Mutating a minibinder against a PfkB carbohydrate kinase domain

The surface covered by the binder lay near the amino terminus of the target, a PfkB domain-containing carbohydrate kinase from Bacillota. It comprised the target's first β-strand, an adjoining helix, and parts of the nearby strands and loops. The binder was a 76-residue miniprotein.

Target sequence: MKILAFGEIMMRLNPSSFKTLTQIDSLDFSFTGTGLNILAGLAENGFVTSMLTALPDNNLGRAAAANIRKLNVLDQGIHYEGNHLGIYILELGYGGRPSEVTYLDRAHSSFNE

Starting binder sequence: MSELEKLIEILKKLAERNKIYGIRVEEEDDIVYVTVSDKDREDEEEIEKAYKRGKRKVEPFVEKNFPDVKIIIIEV

Here is the predicted structure of the unmutated complex.
Amino acid sequence: MKILAFGEIMMRLNPSSFKTLTQIDSLDFSFTGTGLNILAGLAENGFVTSMLTALPDNNLGRAAAANIRKLNVLDQGIHYEGNHLGIYILELGYGGRPSEVTYLDRAHSSFNE
Amino acid sequence: MSELEKLIEILKKLAERNKIYGIRVEEEDDIVYVTVSDKDREDEEEIEKAYKRGKRKVEPFVEKNFPDVKIIIIEV
Repeated sequence: MKILAFGEIMMRLNPSSFKTLTQIDSLDFSFTGTGLNILAGLAENGFVTSMLTALPDNNLGRAAAANIRKLNVLDQGIHYEGNHLGIYILELGYGGRPSEVTYLDRAHSSFNE
Repeated sequence: MSELEKLIEILKKLAERNKIYGIRVEEEDDIVYVTVSDKDREDEEEIEKAYKRGKRKVEPFVEKNFPDVKIIIIEV
């Protein structure tokens, strides 16, 4: 049975060790997506899955596609266009400080255009 | 238990682990559409509108390239 998901892939950036942006000189990154996360779980349960999305036609889009394949999700539904991927920075909360999210140019990403 | 019911059970477990809300399942023309969101969406009209927009966007591509698909998950 083939399962497809249509959704957005974004890049998450975060400081390590509960630091804020004002305290750090490097960021960890990962790729995220609600549909992709479901497909990755289904692939672990033996289902054939493919991601339908739009990614930028650049190294950032290629890195996102590589992550999709690493999760054992097929990439034949990826459309490459534009120059932007949605990016957000997650500053994880610590103690009484709440977590904070900052979005970068999500509205103009390849998926949303 | 049907294959669809088994899939829905798996989807519910994955949703709980990944904090995914609003799983809605509809069957149309031998295809099962599953609507998901990472937000607790309370406006049924906005959910339906986003679902229809997503479905309209993917159907031509799916018909051309994935004629044997049975399940499509749409993120809203």

In the starting complex, the binder's third strand paired with the target's first through backbone hydrogen bonds to Leu4 and Phe6. The binder's first helix lay on one side, against the target's Leu42 and Phe47, and its second helix on the other, over the target's Phe6 and Leu52. All structures and effects described here were computed, and none was measured. Each round mutated the best design so far, the incumbent, and was judged against it.

Round 1. The mutations V36A and V62A were together predicted to be harmless. Val36, in the binder's second strand, had rested on the target's Thr34 and Ile38, and Val62, in its second helix, on the target's Leu4. The alanines only grazed Ile38 and Leu4, respectively. Meanwhile the binder's Ile71 gained a backbone hydrogen bond to the target's Lys2. Either the valines contributed little or such adjustments made up for them. The starting design remained the incumbent.

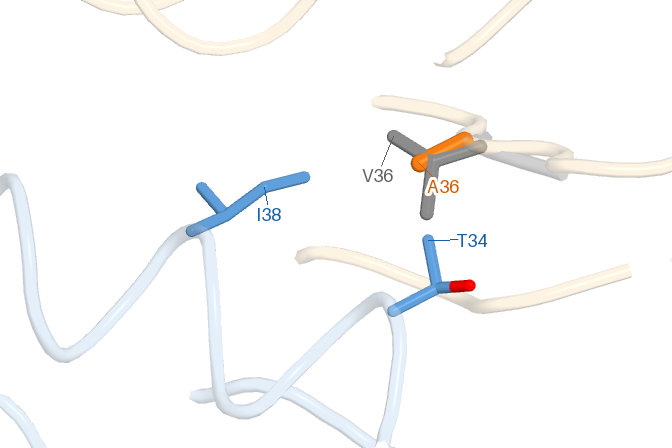
V36A beside the target's Thr34 and Ile38, with the old side chain in gray, the new one in orange and target residues in blue. Dashes in these pictures mark polar contacts in a single prediction; the text follows the consensus of the predictions, so the two can differ.

Round 2. With I10L, in the binder's first helix, predicted affinity increased. Ile10 had touched the target's Leu42, Asn45 and Phe47, whereas the leucine touched just Leu42 and Asn45. Elsewhere, the binder's Ile71 formed a backbone hydrogen bond to the target's Lys2, but that had also happened in round 1 without benefit. The contacts therefore did not explain the gain, although leucine generally suits a helix better than β-branched isoleucine does. This design became the incumbent.

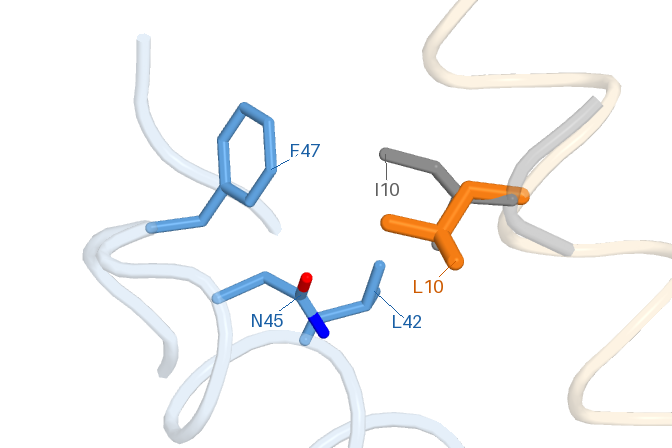
I10L with the target's Leu42, Asn45 and Phe47.

Round 3. L7K was predicted to impair binding severely. Leu7, in the binder's first helix, had lain among the target's Met1, Ile3 and Phe47. The lysine still reached Met1 and Phe47 but lost Ile3, and the binder's Lys70 and Ile71 lost their backbone hydrogen bonds to the target's Lys2. A plausible cause was the cost of placing a charge in a nonpolar patch with no partner to offset it. Leu7 was retained.

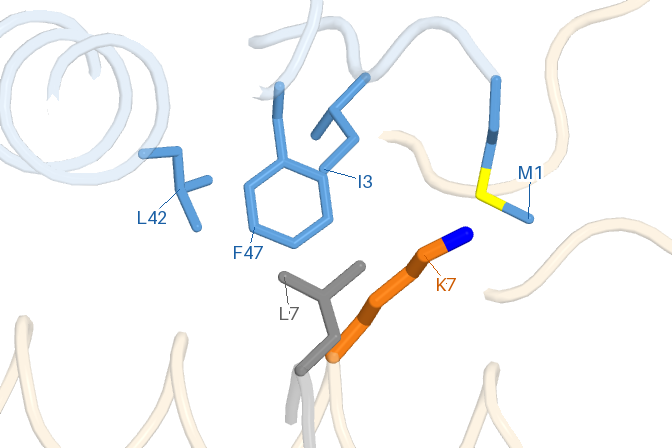
L7K with the target's Met1, Ile3, Leu42 and Phe47.

Round 4. Combining L7A with K12E gave a better predicted binder. Ala7 kept only the contact with the target's Phe47, a residue that the binder's Leu10 now reached as well. Position 12, in the same helix, had no persistent contact with the target as either lysine or glutamate. Like Lys7, Ala7 gave up the target's Ile3, which suggested that the lysine's charge or length, more than that lost contact, had caused the harm in round 3. The gain could not be assigned to either mutation alone, and both were carried forward.

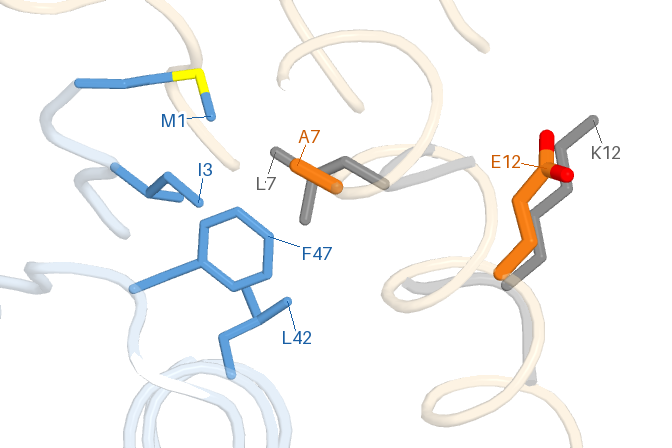
L7A and K12E, shown with the target's Met1, Ile3, Leu42 and Phe47.

Round 5. Predicted affinity decreased sharply with L4Y and I73V. The binder's Leu4, in the first helix, had leaned on the target's Met1, which the tyrosine merely brushed. In the third strand, Val73 preserved the backbone hydrogen bonds to the target's Leu4 and Phe6 and the contact with Ala5. Being a carbon shorter than isoleucine, however, it no longer reached the target's Ile38. Looser nonpolar packing at either site could have been responsible, and neither mutation was kept.

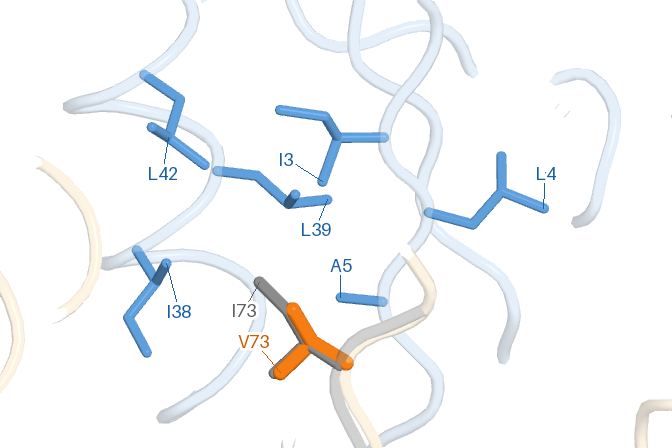
I73V among the target's Ile3, Leu4, Ala5, Ile38, Leu39 and Leu42.

Round 6. The pair E3Y and V62D was predicted to be harmful. Tyr3, in the binder's first helix, kept the glutamate's contact with the target's Met1 and added one with Phe47. Asp62 lost the valine's hold on the target's Leu4. Since alanine had been tolerated at position 62 in round 1, any harm from aspartate more likely came from putting a charge beside a leucine than from the lost packing. The tyrosine could not be cleared of blame, and the incumbent stood.

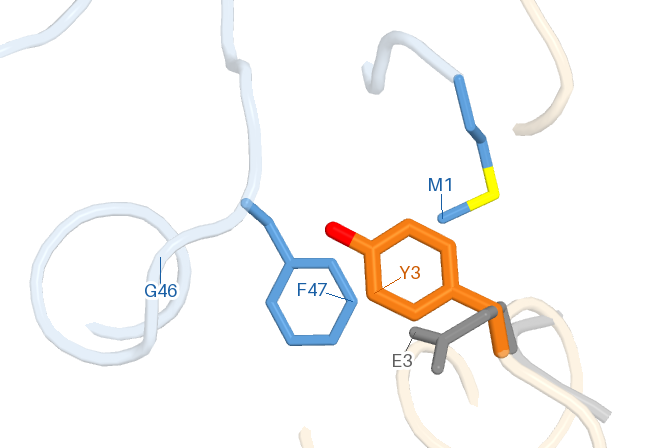
E3Y with the target's Met1, Gly46 and Phe47.

Round 7. Two loop mutations, I20L and D38S, left predicted affinity essentially unchanged. The binder's Leu20 covered the target's Thr34 and Ile38 just as the isoleucine had, and its Ser38, like the aspartate, made only glancing contact with Thr34. Apparently either aliphatic isomer could serve at position 20, and the charge at position 38 mattered little. The mutations were not adopted.

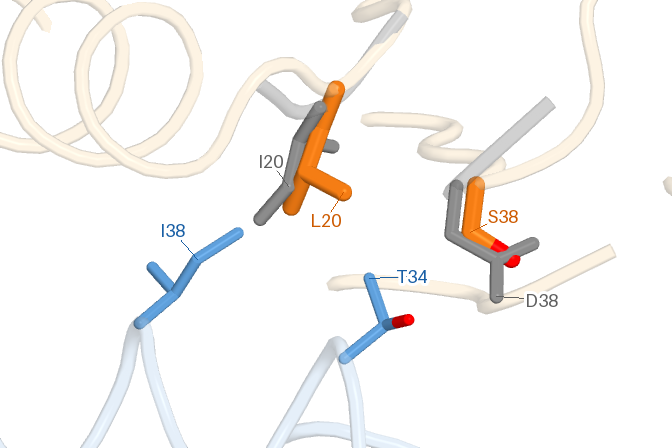
I20L and D38S near the target's Thr34 and Ile38.

Round 8. F61D with I71W made a much poorer predicted binder. Phe61, in the binder's second helix, had lain against the target's Leu52 and Gly77; the aspartate left these and hydrogen-bonded to the target's His79. In the third strand, Trp71 kept the isoleucine's contact with the target's Ile3 and its backbone bond to Leu4. The binder's Val62 and Ile73, however, lost touch with the target's Leu4 and Ile38, respectively. The bulky indole may have disturbed the fit around the paired strands, though this round could not separate that from the loss of the phenyl ring. Both mutations were discarded.

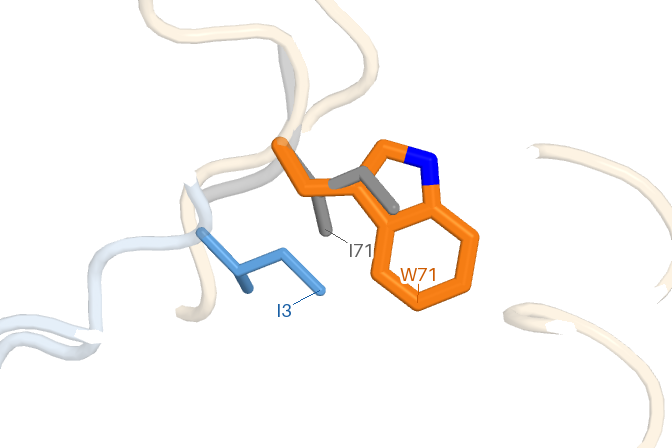
I71W next to the target's Ile3.

Round 9. On its own, E75Y was predicted to impair binding greatly. Glu75, in the binder's third strand, had fitted against the target's Gly7 and Thr34 and hydrogen-bonded to the backbone of Glu8. The tyrosine kept the main-chain pairing with the target's Phe6 and the contact with Thr34, but lost both Gly7 and the bond to Glu8. Carboxylates are good acceptors for exposed backbone amides, a role that a large aromatic ring probably could not fill here. A new hydrogen bond from the binder's Asn18 to the target's Asn37 did not compensate, and Glu75 stayed.

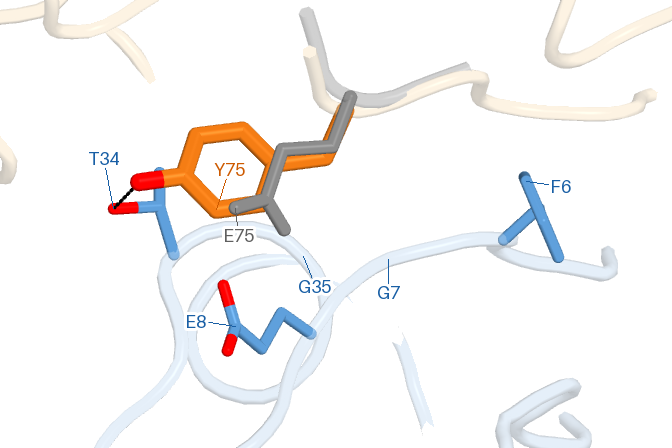
E75Y with the target's Phe6, Gly7, Glu8, Thr34 and Gly35.

Round 10. D38Q and V69W, both in binder loops, caused a steep decrease in predicted affinity. Gln38 formed a hydrogen bond to the target's Thr34, which the aspartate had only skimmed. Val69 had touched just the target's Leu4, whereas the tryptophan spread across Lys2, Ile3, Leu4, Val48, Thr49, Ser50 and Leu74. The binder's Phe66 and Ile73 lost contact with the target's Lys2 and Ile38, respectively. The indole may have wedged into a space too small for it, although the glutamine was not tested separately. The wider contact evidently did not mean a better fit, and the incumbent was retained.

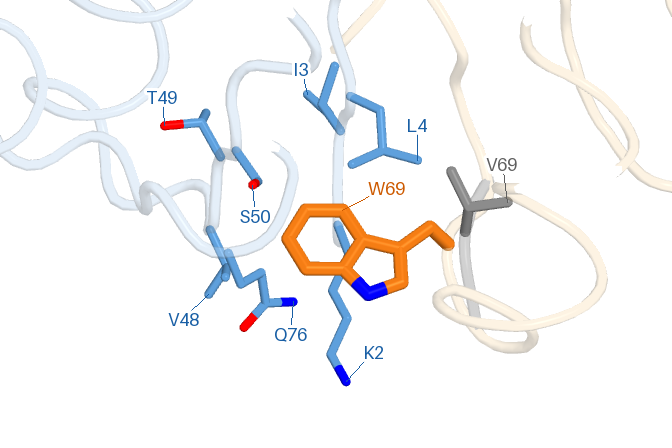
V69W among the target's Lys2, Ile3, Leu4, Val48, Thr49, Ser50 and Gln76.

Round 11. Introducing I73W and E75Y into the third strand was predicted to be very harmful. Trp73 kept the isoleucine's backbone bonds and its contacts with the target's Ala5 and Ile38, and also reached Gly35. Tyr75 retained only the backbone pairing with the target's Phe6. Because E75Y had been highly damaging alone, this round showed only that the tryptophan did not rescue it. Neither was carried forward.

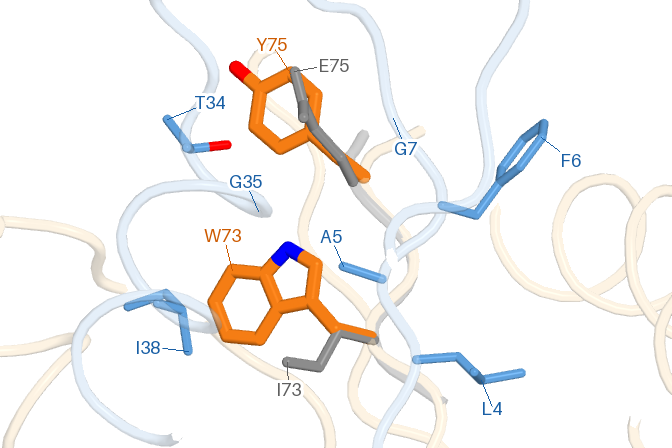
I73W and E75Y with the target's Leu4, Ala5, Phe6, Gly7, Thr34, Gly35 and Ile38.

Round 12. L11I with E75D was predicted to be neutral. In the binder's first helix, Ile11 sat more firmly against the target's Ile38 and Leu42 than the leucine had. Asp75 stayed against the target's Gly7 and Thr34, and exchanged the hydrogen bond to the backbone of Glu8 for bonds to the backbone of Thr34 and Gly35. Set beside the tyrosine result, this suggested that the site needed a compact acceptor for backbone hydrogen bonds, with some freedom as to the partner. The incumbent did not change.

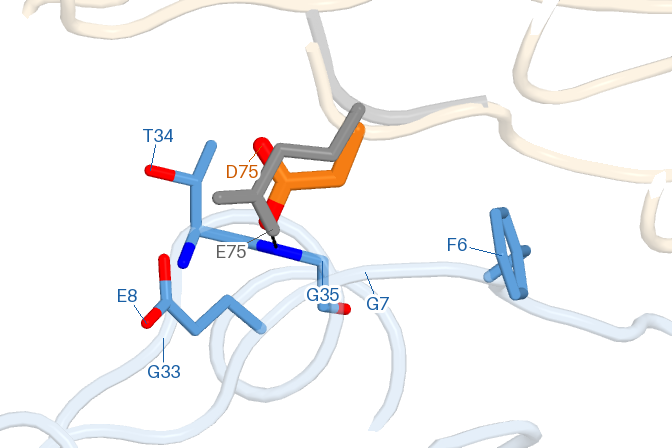
E75D with the target's Phe6, Gly7, Glu8, Gly33, Thr34 and Gly35.

Round 13. V58I and F61E, both in the second helix, were predicted to improve binding. Ile58 met the target's Phe6 and Leu52 as the valine had, with an extra carbon that may have filled the space better. Glu61 gave up the phenylalanine's contacts with the target's Leu52 and Gly77 and hydrogen-bonded to His79. Asp61 had made the same exchange in round 8, so the bond to His79 did not by itself ensure a gain. The phenyl ring was evidently dispensable here, which shifted suspicion for that earlier loss toward Trp71, though aspartate is also shorter than glutamate and less suited to a helix. Both mutations entered the incumbent.

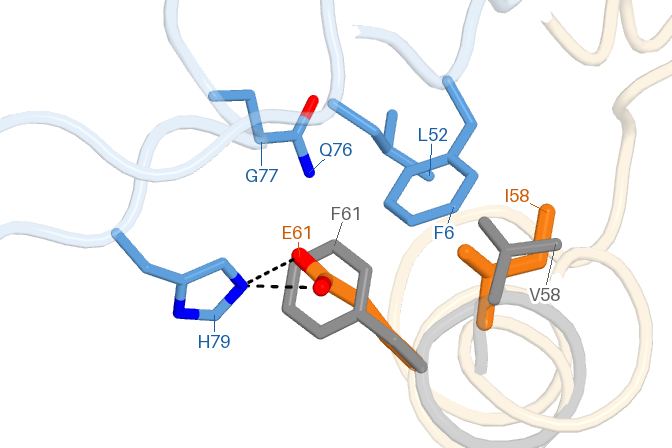
F61E and V58I with the target's Phe6, Leu52, Gln76, Gly77 and His79.

Round 14. G54D and D68H made no appreciable difference to predicted affinity. In the binder's second helix, Asp54 supplied a side chain to lie against the target's Phe6, which the glycine had scarcely reached. His68, in a binder loop, stayed at the fringe of the target's Lys2, like the aspartate before it. A short, charged group probably had little to offer an aromatic ring. The pair was set aside.

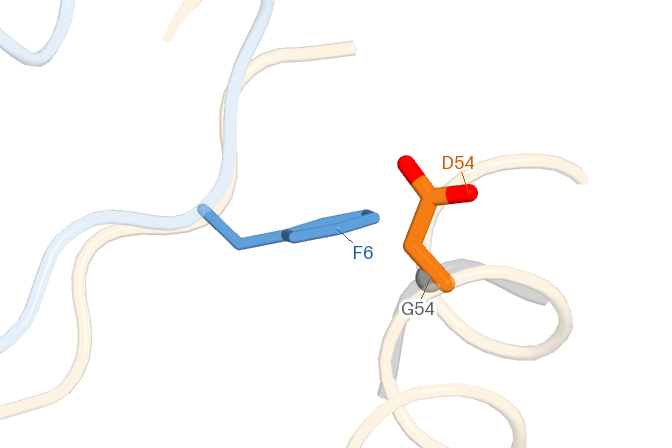
G54D beside the target's Phe6.

Round 15. K70G, in the loop leading into the third strand, was predicted to be harmless. The glycine lost the lysine's contact with the target's Met1 but kept the backbone hydrogen bond to Lys2, and the binder's Asp68 gained a backbone bond to that same residue. Position 70 therefore seemed to act mainly through its main chain. With no gain from the change, Lys70 remained.

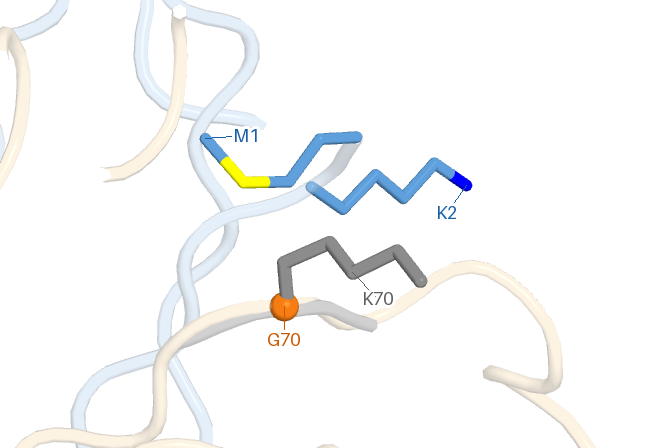
K70G with the target's Met1 and Lys2.

Round 16. Predicted affinity increased with A15L and G54K. In the binder's first helix, Leu15 settled onto the target's Ile38, which the alanine had only grazed, and the neighboring Leu14 now reached it too. Lys54 lay against the target's Phe6, while the binder's Lys57 lost its contact with that ring. Asp54 had also touched Phe6, without benefit, so contact alone seemed insufficient; lysine's long aliphatic stem and positive charge may suit an aromatic ring better. Fuller burial of Ile38 was an equally plausible source of the gain. Both mutations were kept.

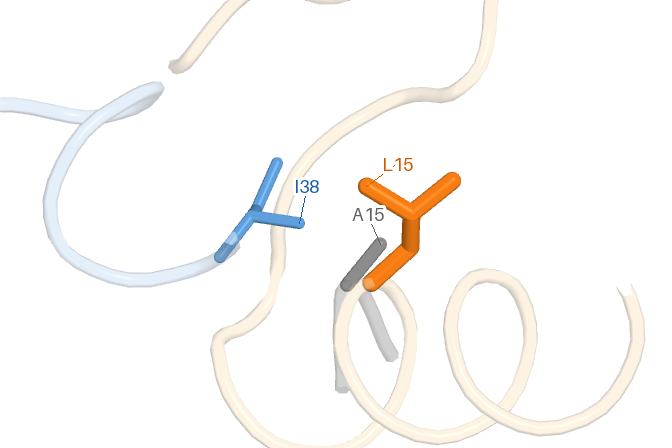
A15L beside the target's Ile38.

Round 17. L10I with F66Q gave about the same predicted affinity as the incumbent. Restored to position 10, isoleucine touched the target's Leu42, Asn45 and Phe47, as the leucine by then did. Phe66, in a binder loop, had spanned the target's Lys2, Leu4, Leu52 and Gln76; the glutamine kept Leu4 and formed a hydrogen bond to Lys2. That bond may have offset the lost packing, or the preference for leucine seen in round 2 may have faded in the altered helix. Neither mutation was adopted.

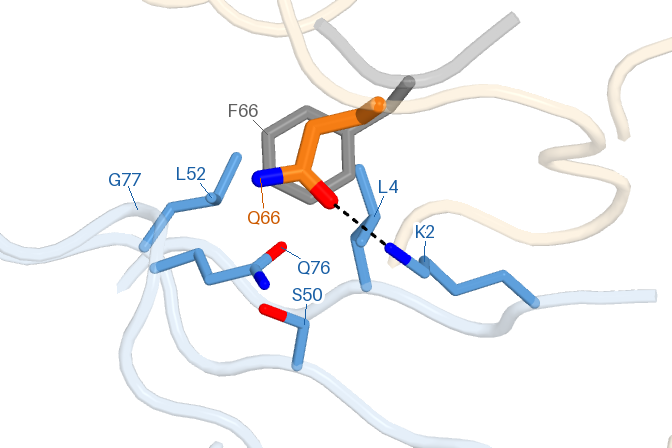
F66Q with the target's Lys2, Leu4, Ser50, Leu52, Gln76 and Gly77.

The best design overall was the incumbent from round 16, carrying L7A, I10L, K12E, A15L, G54K, V58I and F61E. It was a far better predicted binder than the starting design, and its interface was modelled with confidence.

Final binder sequence: MSELEKAIELLEKLLERNKIYGIRVEEEDDIVYVTVSDKDREDEEEIEKAYKRKKRKIEPEVEKNFPDVKIIIIEV

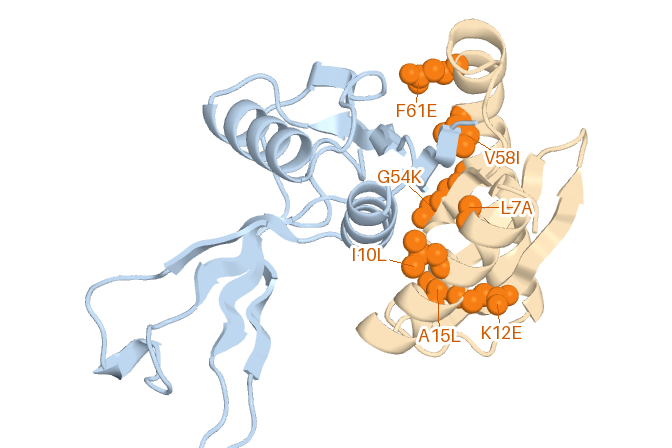
The whole final complex, with the target in pale blue, the binder in pale orange and the side chains that differ from the start as orange spheres.

Against this target, the predictions favored a binder strand paired with the target's Lys2, Leu4 and Phe6 and flanked by well-fitted aliphatic side chains. Along that strand they favored isoleucine at binder positions 71 and 73, over the target's Ile3, Ala5 and Ile38. The clearest requirement was at position 75, where glutamate or aspartate could bond to the target's backbone. In the first helix, the best design had alanine at position 7 and leucines at 10, 11, 14 and 15, covering the target's Ile38, Leu42 and Phe47. In the second, it had Lys54 and Ile58 over the target's Phe6 and Glu61 facing His79, although these residues, like Ala7 and Leu15, were favored only as members of pairs.

The predictions argued most directly against lysine at binder position 7 and tyrosine at 75. With less certainty, because other mutations accompanied them, they also argued against tryptophan at 69 or 71, valine at 73 and aspartate at 62. What they favored overall was nonpolar packing of the right size, with charged groups kept out of the hydrophobic patches and placed where the target offered a partner.